Mutating a helical minibinder against a response regulator

A surface that mixes exposed hydrophobic side chains, charged groups and open backbone poses a chemical problem: a binder must cover the greasy parts while supplying partners for the polar groups it buries. The surface here belongs to a response regulator transcription factor from Gammaproteobacteria, and the binder is a 70-residue design that meets it with two helices.

Target sequence: MKILIADDERLARERLERMVTQFGDAEVVASVADGETLWQALEQEVPDIVLLDIDMPGEDGVEIGARLAELDWPPAVIYVTAHPQHALRAFSTHAVDYLLKPVSLEHLRAAVAAAGRMTRAQDQRRREEGRLVARVGRTVEVLPAQSVIWFEADEKYVTAHLAEGERVLDLSLRQIEDRVGDAFLRVHRSALVAKSCIERLEHDADGQHWLHLSGYLRPVEVSRRQLRLVRAWLAGEPVA

Starting binder: SREREERRQRRIAELEAQIREVHVKILAVQMALNSGKLGGEEYARAMERYLRLSDEKLDLKIELFFAKSE

This is the structural model for those sequences.
Amino acid sequence: MKILIADDERLARERLERMVTQFGDAEVVASVADGETLWQALEQEVPDIVLLDIDMPGEDGVEIGARLAELDWPPAVIYVTAHPQHALRAFSTHAVDYLLKPVSLEHLRAAVAAAGRMTRAQDQRRREEGRLVARVGRTVEVLPAQSVIWFEADEKYVTAHLAEGERVLDLSLRQIEDRVGDAFLRVHRSALVAKSCIERLEHDADGQHWLHLSGYLRPVEVSRRQLRLVRAWLAGEPVA
Amino acid sequence: SREREERRQRRIAELEAQIREVHVKILAVQMALNSGKLGGEEYARAMERYLRLSDEKLDLKIELFFAKSE
């Protein structure tokens, strides 16, 4: 679980960091003092959870939370405040929890656990919808997984191949495989193909195996290691 | 589909109202826990209430998320 902490007071940030380190399944990926540095940190890595001080100077924490909720892949927001009146005024159904300072380890653990449950529910819904979300520089691209014929990895990037073009993603092939799940089959260390697009397997004169995909002009090489799984799929067997 | 959308919006509004009600209760319990005035069994009962209300709110928020995602 990746956590970003946003609070303008250094001692407050440090206290929350120490508390988070006591959770075996969580890490602080950024600790920021204002909204500007928060947005810069999000460009580098999107967290699962934001612990957000309502009372930061500059861009108001409630406004930051509202803008976070508009992202295509919004992090879970847990507000933190010294003032109960602010938690009442700032009520939002998007926020997972509101924690009153001083924050106890018990309250923080419960709030982080709740955020984890919310994130898992959201991820499950997105997998059921067949959507893939990738960050490309400062932009987030929503790409329906069902529109992708196959993913090709090279040394730096993964390319999503569609009938009408290509999309370059900043995700690894493994990260994509974890997100798209059962709809795709790994056929090479550098290739992940949509099961629904697999038409036929060809064995050429040089001993190589090629997979022909519907809606795509050139075949994709199948590694020897993956050949058994591809044959099983073509024979109508369930393949994970 | 107009009637279906109206039912969906009513459901969303109901969930939002329920979440707000639980939110107020959670804040009150959290203030009591942070007051330093509770000890022993009183603290334990308040903590159990906090956790129960937090779970109730989370379940409502998950339901709201699915209702909005339709």
């Amino acid at each position: 679980m990746k956590i970003l902490i946003a609070d303008d007071e250094r001692l407050a940030r440090e206290r929350l960091e120490r508390m988070v380190t006591q959770f075996g399944d969580a890490e602080v990926v950024a600790s920021v003092a204002d909204g500007e540095t928060l947005w810069q940190a999000l460009e580098q890595e999107v967290p699962d959870i934001v612990l957000l001080d309502i009372d930061m100077p500059g861009e108001d924490g409630v406004e930051i939370g509202a803008r976070l909720a508009e992202l295509d892949w919004p992090p879970a927001v847990i507000y933190v405040t010294a003032h109960p009146q602010h938690a009442l005024r700032a009520f939002s159904t998007h926020a997972v929890d509101y924690l009153l300072k001083p924050v106890s380890l018990e309250h923080l653990r419960a709030a982080v656990a709740a955020a984890g449950r919310m994130t898992r529910a959201q991820d499950q819904r997105r997998r059921e919808e067949g959507r893939l979300v990738a960050r490309v520089g400062r932009t987030v691209e929503v790409l329906p997984a069902q529109s992708v014929i196959w993913f090709e990895a090279d040394e730096k990037y993964v390319t999503a191949h569609l009938a009408e073009g290509e999309r370059v993603l900043d995700l690894s092939l493994r990260q994509i495989e974890d997100r798209v799940g059962d709809a795709f089959l790994r056929v090479h260390r550098s290739a992940l193909v949509a099961k629904s697009c697999i038409e036929r397997l060809e064995h050429d004169a040089d001993g190589q195996h090629w997979l022909h995909l519907s809606g795509y002009l050139r075949p994709v090489e199948v590694s020897r290691r993956q050949l058994r799984l591809v044959r099983a799929w073509l024979a109508g067997e369930p393949v994970a | 589909s107009r009637e279906r959308e109206e039912r969906r919006q009513r459901r969303i509004a109901e969930l939002e109202a329920q979440i707000r009600e639980v939110h107020v209760k959670i804040l009150a319990v959290q203030m009591a826990l942070n007051s330093g005035k509770l000890g022993g069994e009183e603290y334990a009962r308040a903590m159990e209430r906090y956790l129960r209300l937090s779970d109730e709110k989370l379940d409502l928020k998950i339901e709201l998320f699915f209702a909005k995602s339709e």

Structures and binding effects alike come from computation, and none has been measured. At the start, binder helix 1 lies along the target's Ala87, Leu88, Phe91 and Leu100, while helix 2 reaches from its His107 to Arg125. Each round mutates the running best and is compared with it.

Round 1 combines N34R and K61L and is predicted to be damaging. Asn34 on helix 1 hydrogen bonds to the backbone of target Leu100, whereas arginine only rests against that residue. On helix 2, leucine trades Lys61's bonds to the target backbone at Thr93 and Ala95 for contact with His94. Both losses may matter, and the starting design stays.

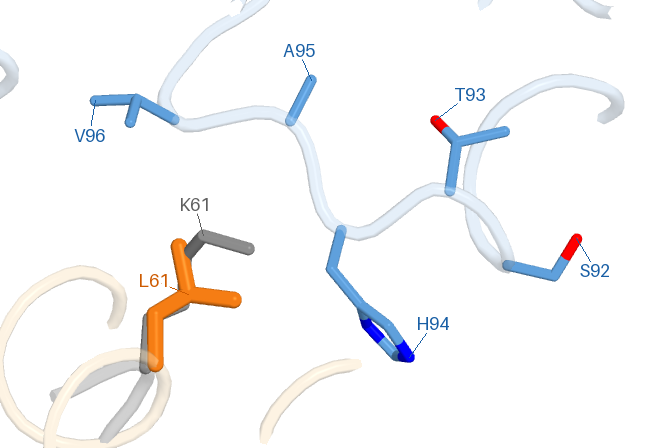
K61L beside target residues Ser92 to Val96, with the old side chain gray, the new one orange and the target blue. The close-ups each come from a single predicted structure, whose polar contacts are dashed; the text counts only contacts that most of the models share.

In round 2, E16H with L51I is predicted to be harmful. Histidine lies against target Thr93 as Glu16 does, and isoleucine gives up only Leu51's faint contact with target Ala110. These small differences do not explain the result.

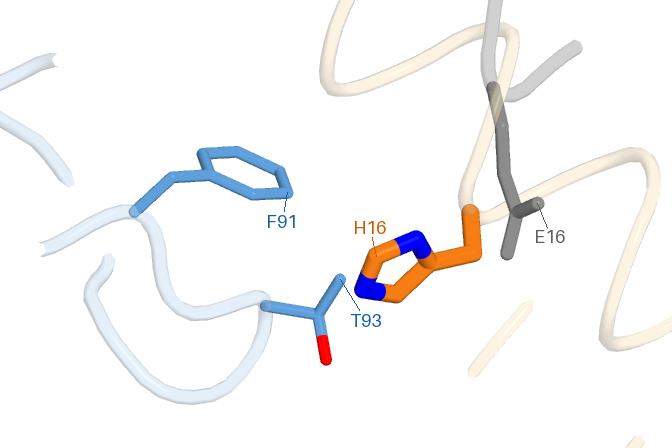
E16H near target Phe91 and Thr93.

Round 3 tries I19L alone, which is predicted to be severely damaging. Ile19 on helix 1 sits against target Phe91 and Thr93, but leucine only grazes Thr93, and binder His23 loses its bond to the target's Ala87 backbone. The two isomers branch at different carbons, so shape appears to matter beyond hydrophobicity.

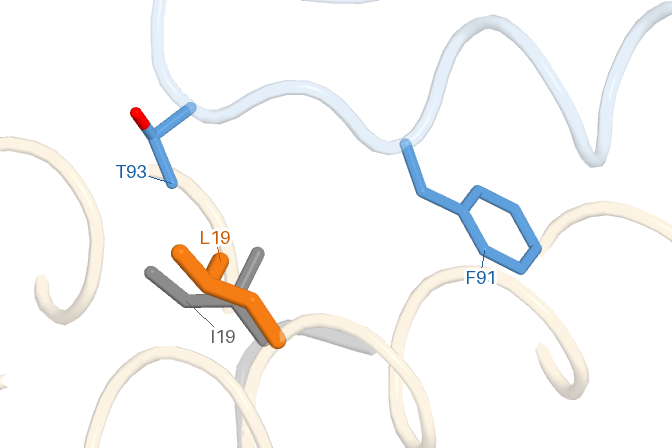
I19L near target Phe91 and Thr93.

L58I, in round 4, is predicted to be advantageous and enters the running best. Either side chain on helix 2 meets target Ala114, Arg117 and Met118. Nearby, binder Ile62 gains contact with Arg117 and binder Phe66 with target Ala121, although binder Asp55 loses its salt bridge to Arg117. Isoleucine may seat the helix more snugly on this patch.

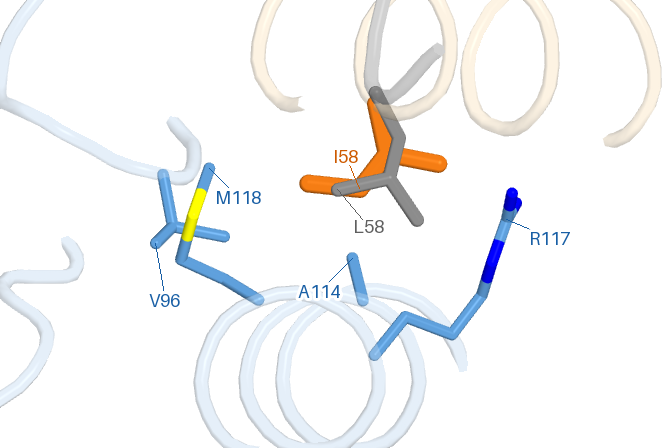
L58I among target Val96, Ala114, Arg117 and Met118.

Round 5 brings H23F, L33E and K68R together, and the set is predicted to be helpful. Phe23 gives up histidine's backbone bond but lies against target Ala87, Leu88, Phe91 and Tyr98, a largely nonpolar cluster that should suit its ring. Glu33 hydrogen bonds to target His107, which leucine merely touches, and Arg68 bonds to target Thr93, which lysine hardly reaches. All three are carried forward, with their separate contributions unknown.

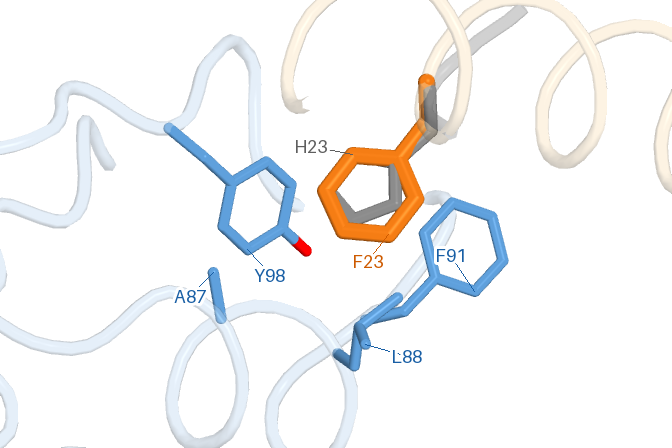
H23F among target Ala87, Leu88, Phe91 and Tyr98.

For round 6, S69G is predicted to be harmless but brings no gain, so serine stays. Glycine loses side-chain contact with target Arg125 while keeping the backbone hydrogen bond, suggesting that this end of helix 2 needs little from its side chain.

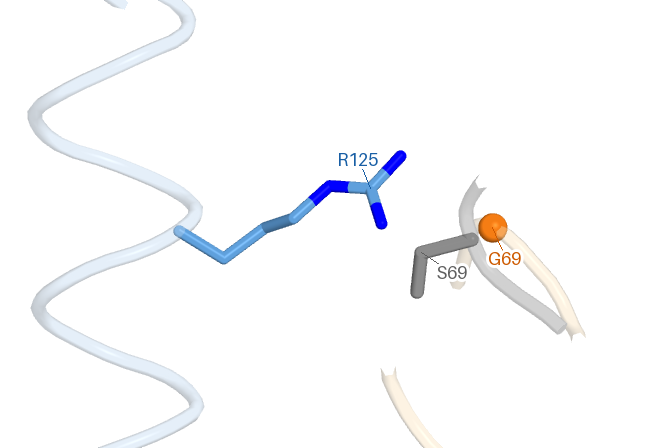
S69G beside target Arg125.

Round 7 tests E33D, L51S and I62Y, together predicted to be very harmful. Asp33 still bonds to target His107, and Ser51 has no lasting target contact. Ile62 meets target Arg117, Met118 and Ala121, whereas tyrosine keeps only Ala121. Binder Phe23 also slips off target Ala87 and Leu88. A bulky ring at 62 could be shifting the binder, though the mutations are not separated.

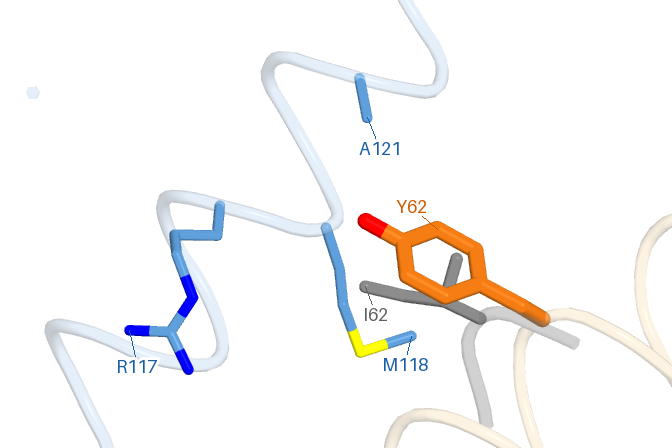
I62Y near target Arg117, Met118 and Ala121.

R20M, the mutation in round 8, is predicted to be tolerated, leaving the running best unchanged. Methionine lies against target Phe91 just as Arg20 does, so this helix 1 position seems to need a contact surface more than a positive charge.

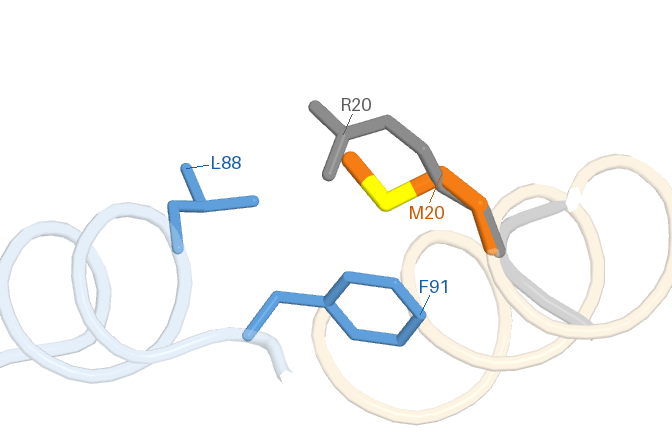
R20M near target Leu88 and Phe91.

Round 9 pairs K61R with I62M and is predicted to be damaging. Arginine retains lysine's bonds to the target backbone and adds one at His94, but loses contact with Met118. Methionine at 62 keeps Met118 while letting go of Arg117 and Ala121, and binder Phe66 also leaves Ala121. The extra hydrogen bonding may not repay the looser packing.

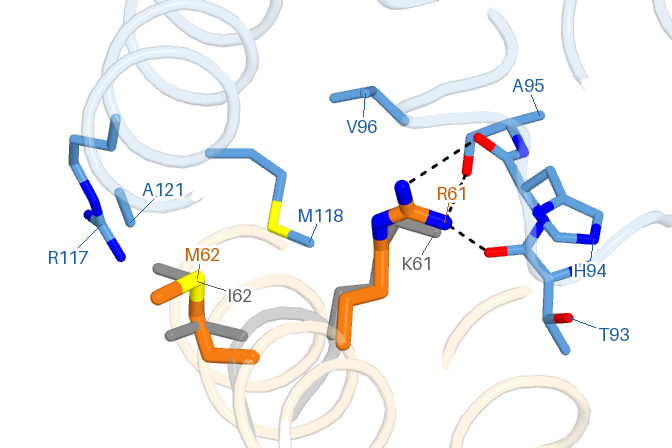
K61R and I62M with target Thr93 to Val96, Arg117, Met118 and Ala121.

In round 10, D55K is predicted to be harmless, with no advantage, and is not kept. By now Asp55 only brushes target Arg117, as does lysine. That a charge reversal matters so little suggests this position lies at the margin of the interface.

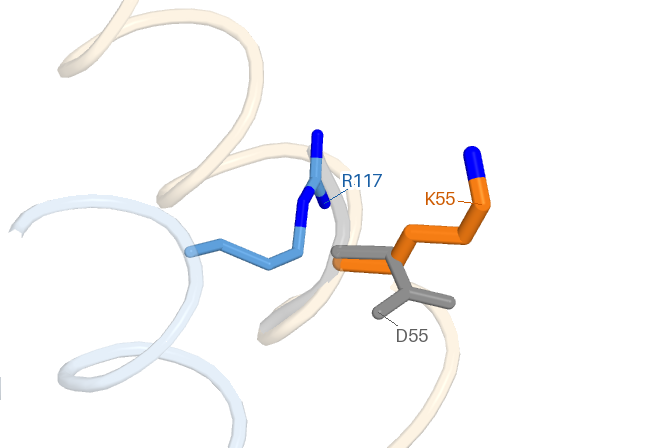
D55K near target Arg117.

I19F and E33D make up round 11, which is predicted to be strongly damaging. Phe19 still touches target Phe91 and Asp33 still bonds to target His107, but binder Glu16 loses the target's Thr93 and binder Ile58 its Met118. Position 19 and Asp33 have each featured in an earlier large setback, so either mutation could be responsible.

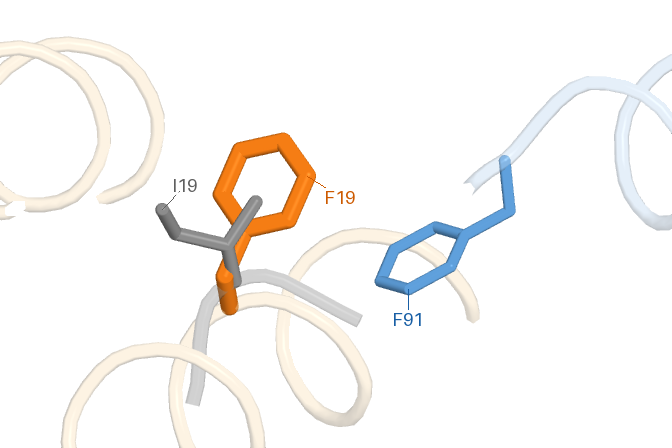
I19F beside target Phe91.

Round 12 introduces N34M and Y50R, a pair predicted to be harmful. Methionine touches target Leu100 but cannot replace Asn34's bond, now to the backbone of target Lys101. On helix 2, arginine exchanges Tyr50's bond to target Asp97 for one to His107. As in round 1, removing the amide at 34 is a plausible, though unisolated, cause.

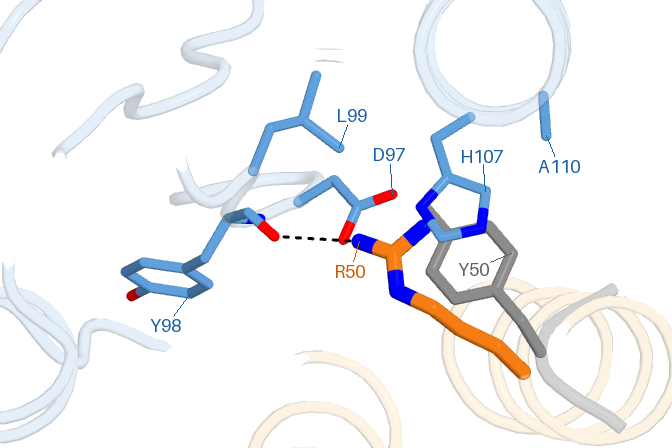
Y50R near target Asp97, Tyr98, Leu99, His107 and Ala110.

With R20Y and E33Q, round 13 is predicted to be advantageous, and both join the running best. Tyr20 takes over arginine's contact with target Phe91, offering an aromatic surface. Gln33 keeps the bond to target His107 with glutamate's reach but no charge. Binder Asn34 adds a bond to the target's Leu100 backbone, while binder Tyr50 loses its bond to target Asp97. Neither mutation can be credited alone.

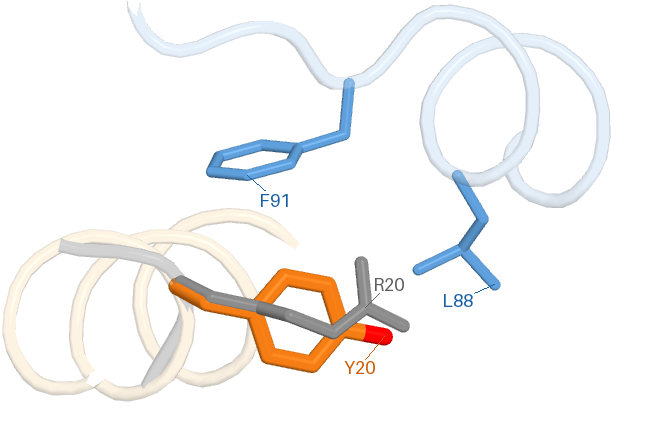
R20Y near target Leu88 and Phe91.

Round 14 changes helix 2 with M47Y, Y50W and D55I, and is predicted to be damaging. Tyr47 keeps methionine's contacts with target Glu106 and His107, Trp50 keeps His107 and adds Ala110, and Ile55 remains at the fringe of Arg117. The contacts offer no clear reason for the decline.

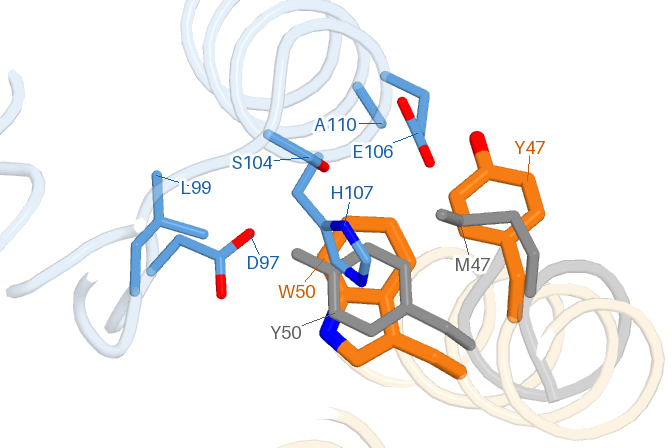
Y50W and M47Y with target Asp97, Leu99, Ser104, Glu106, His107 and Ala110.

In round 15, L27V, Y50K and K57R are predicted to be severely harmful. Leu27 on helix 1 nestles against target Ala87, Leu88 and Leu100, while the shorter valine only skims the surface. Lys50 gains a salt bridge to target Asp97, but Arg57 loses the one Lys57 makes, bonding instead to the backbone of target Ala95 as well as Val96. An underfilled hydrophobic patch may account for part of the loss.

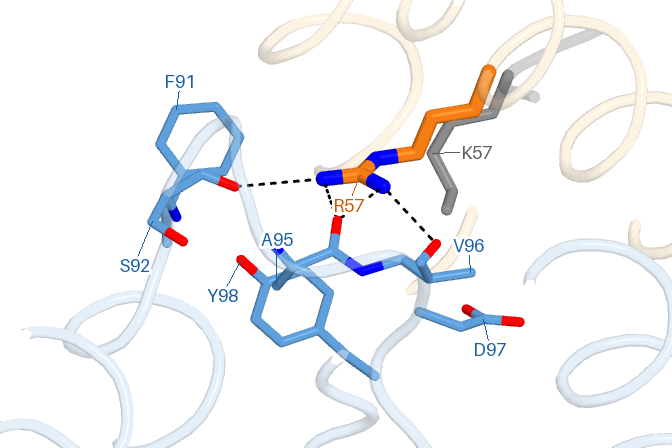
K57R near target Phe91, Ser92 and Ala95 to Tyr98.

Round 16 applies F23Y, D55A and K57R and is predicted to be harmful. Tyr23 keeps phenylalanine's contacts and adds bonds to the backbone of target Ala87 and Leu88, while Ala55 stays peripheral. This time Arg57 preserves the salt bridge to target Asp97 but loses the Val96 backbone bond. In neither setting does arginine reproduce both of lysine's interactions, which may contribute.

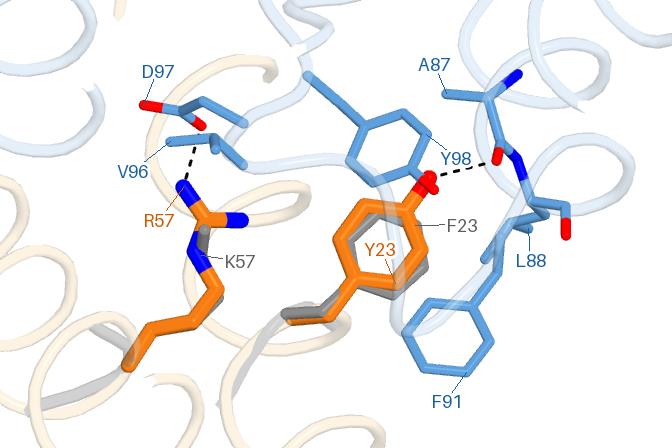
F23Y and K57R with target Ala87, Leu88, Phe91, Val96, Asp97 and Tyr98.

D55E, in round 17, is predicted to be tolerated without improving the running best. Despite its longer reach, glutamate makes only glancing contact with target Arg117, like aspartate, and forms no salt bridge.

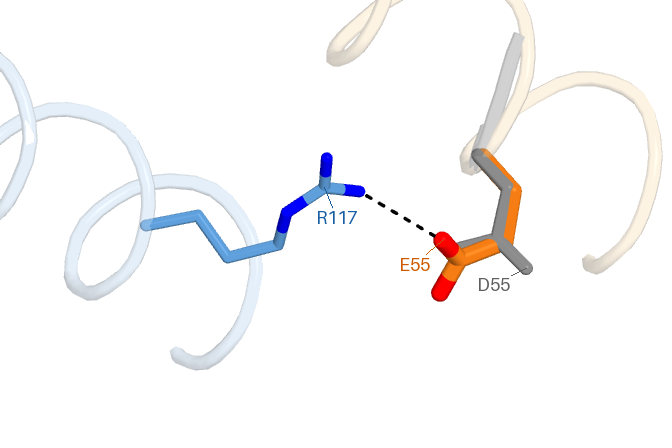
D55E near target Arg117.

The best design overall is the one from round 13, carrying R20Y, H23F, L33Q, L58I and K68R relative to the start. It is predicted to bind far better than the starting design, and its modelled interface is confident.

Final binder: SREREERRQRRIAELEAQIYEVFVKILAVQMAQNSGKLGGEEYARAMERYLRLSDEKIDLKIELFFARSE

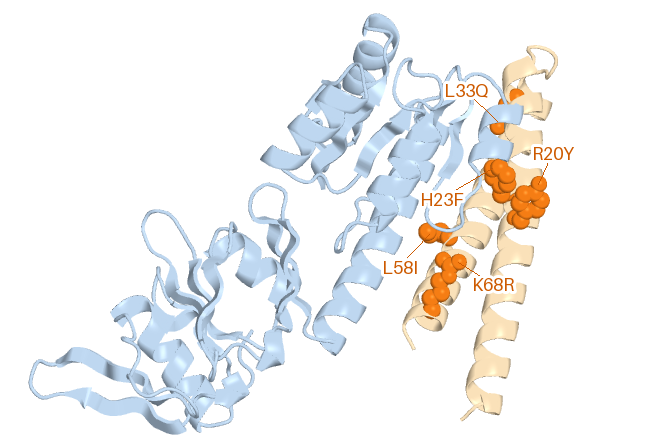
The final complex, with the target pale blue, the binder pale orange and side chains that differ from the start as orange spheres.

For this target, the predictions favor well-fitted hydrophobic side chains on both binder helices. Ile19, Tyr20, Phe23 and Leu27 cover the target patch around Leu88 and Phe91, while Ile58 and Ile62 cover the one around Arg117 and Met118. The clearest evidence, from single mutations, supports isoleucine over leucine at both 19 and 58.

Among polar groups, the favored binder keeps amides at 30 and 34 and lysines at 57 and 61 against the target's backbone. Its Gln33 bonds to target His107 and its Arg68 to Thr93, while Lys57 and Asp59 pair with target Asp97 and Arg117. Position 55 accepts either charge, and 69 can do without a side chain.

The predictions argue against leucine at 19 and, less certainly because the mutations come in groups, against phenylalanine at 19, valine at 27, aspartate at 33, and replacing Asn34, Tyr50, Lys57, Lys61 or Ile62. Added bulk or extra hydrogen bonds are not enough by themselves to improve predicted binding.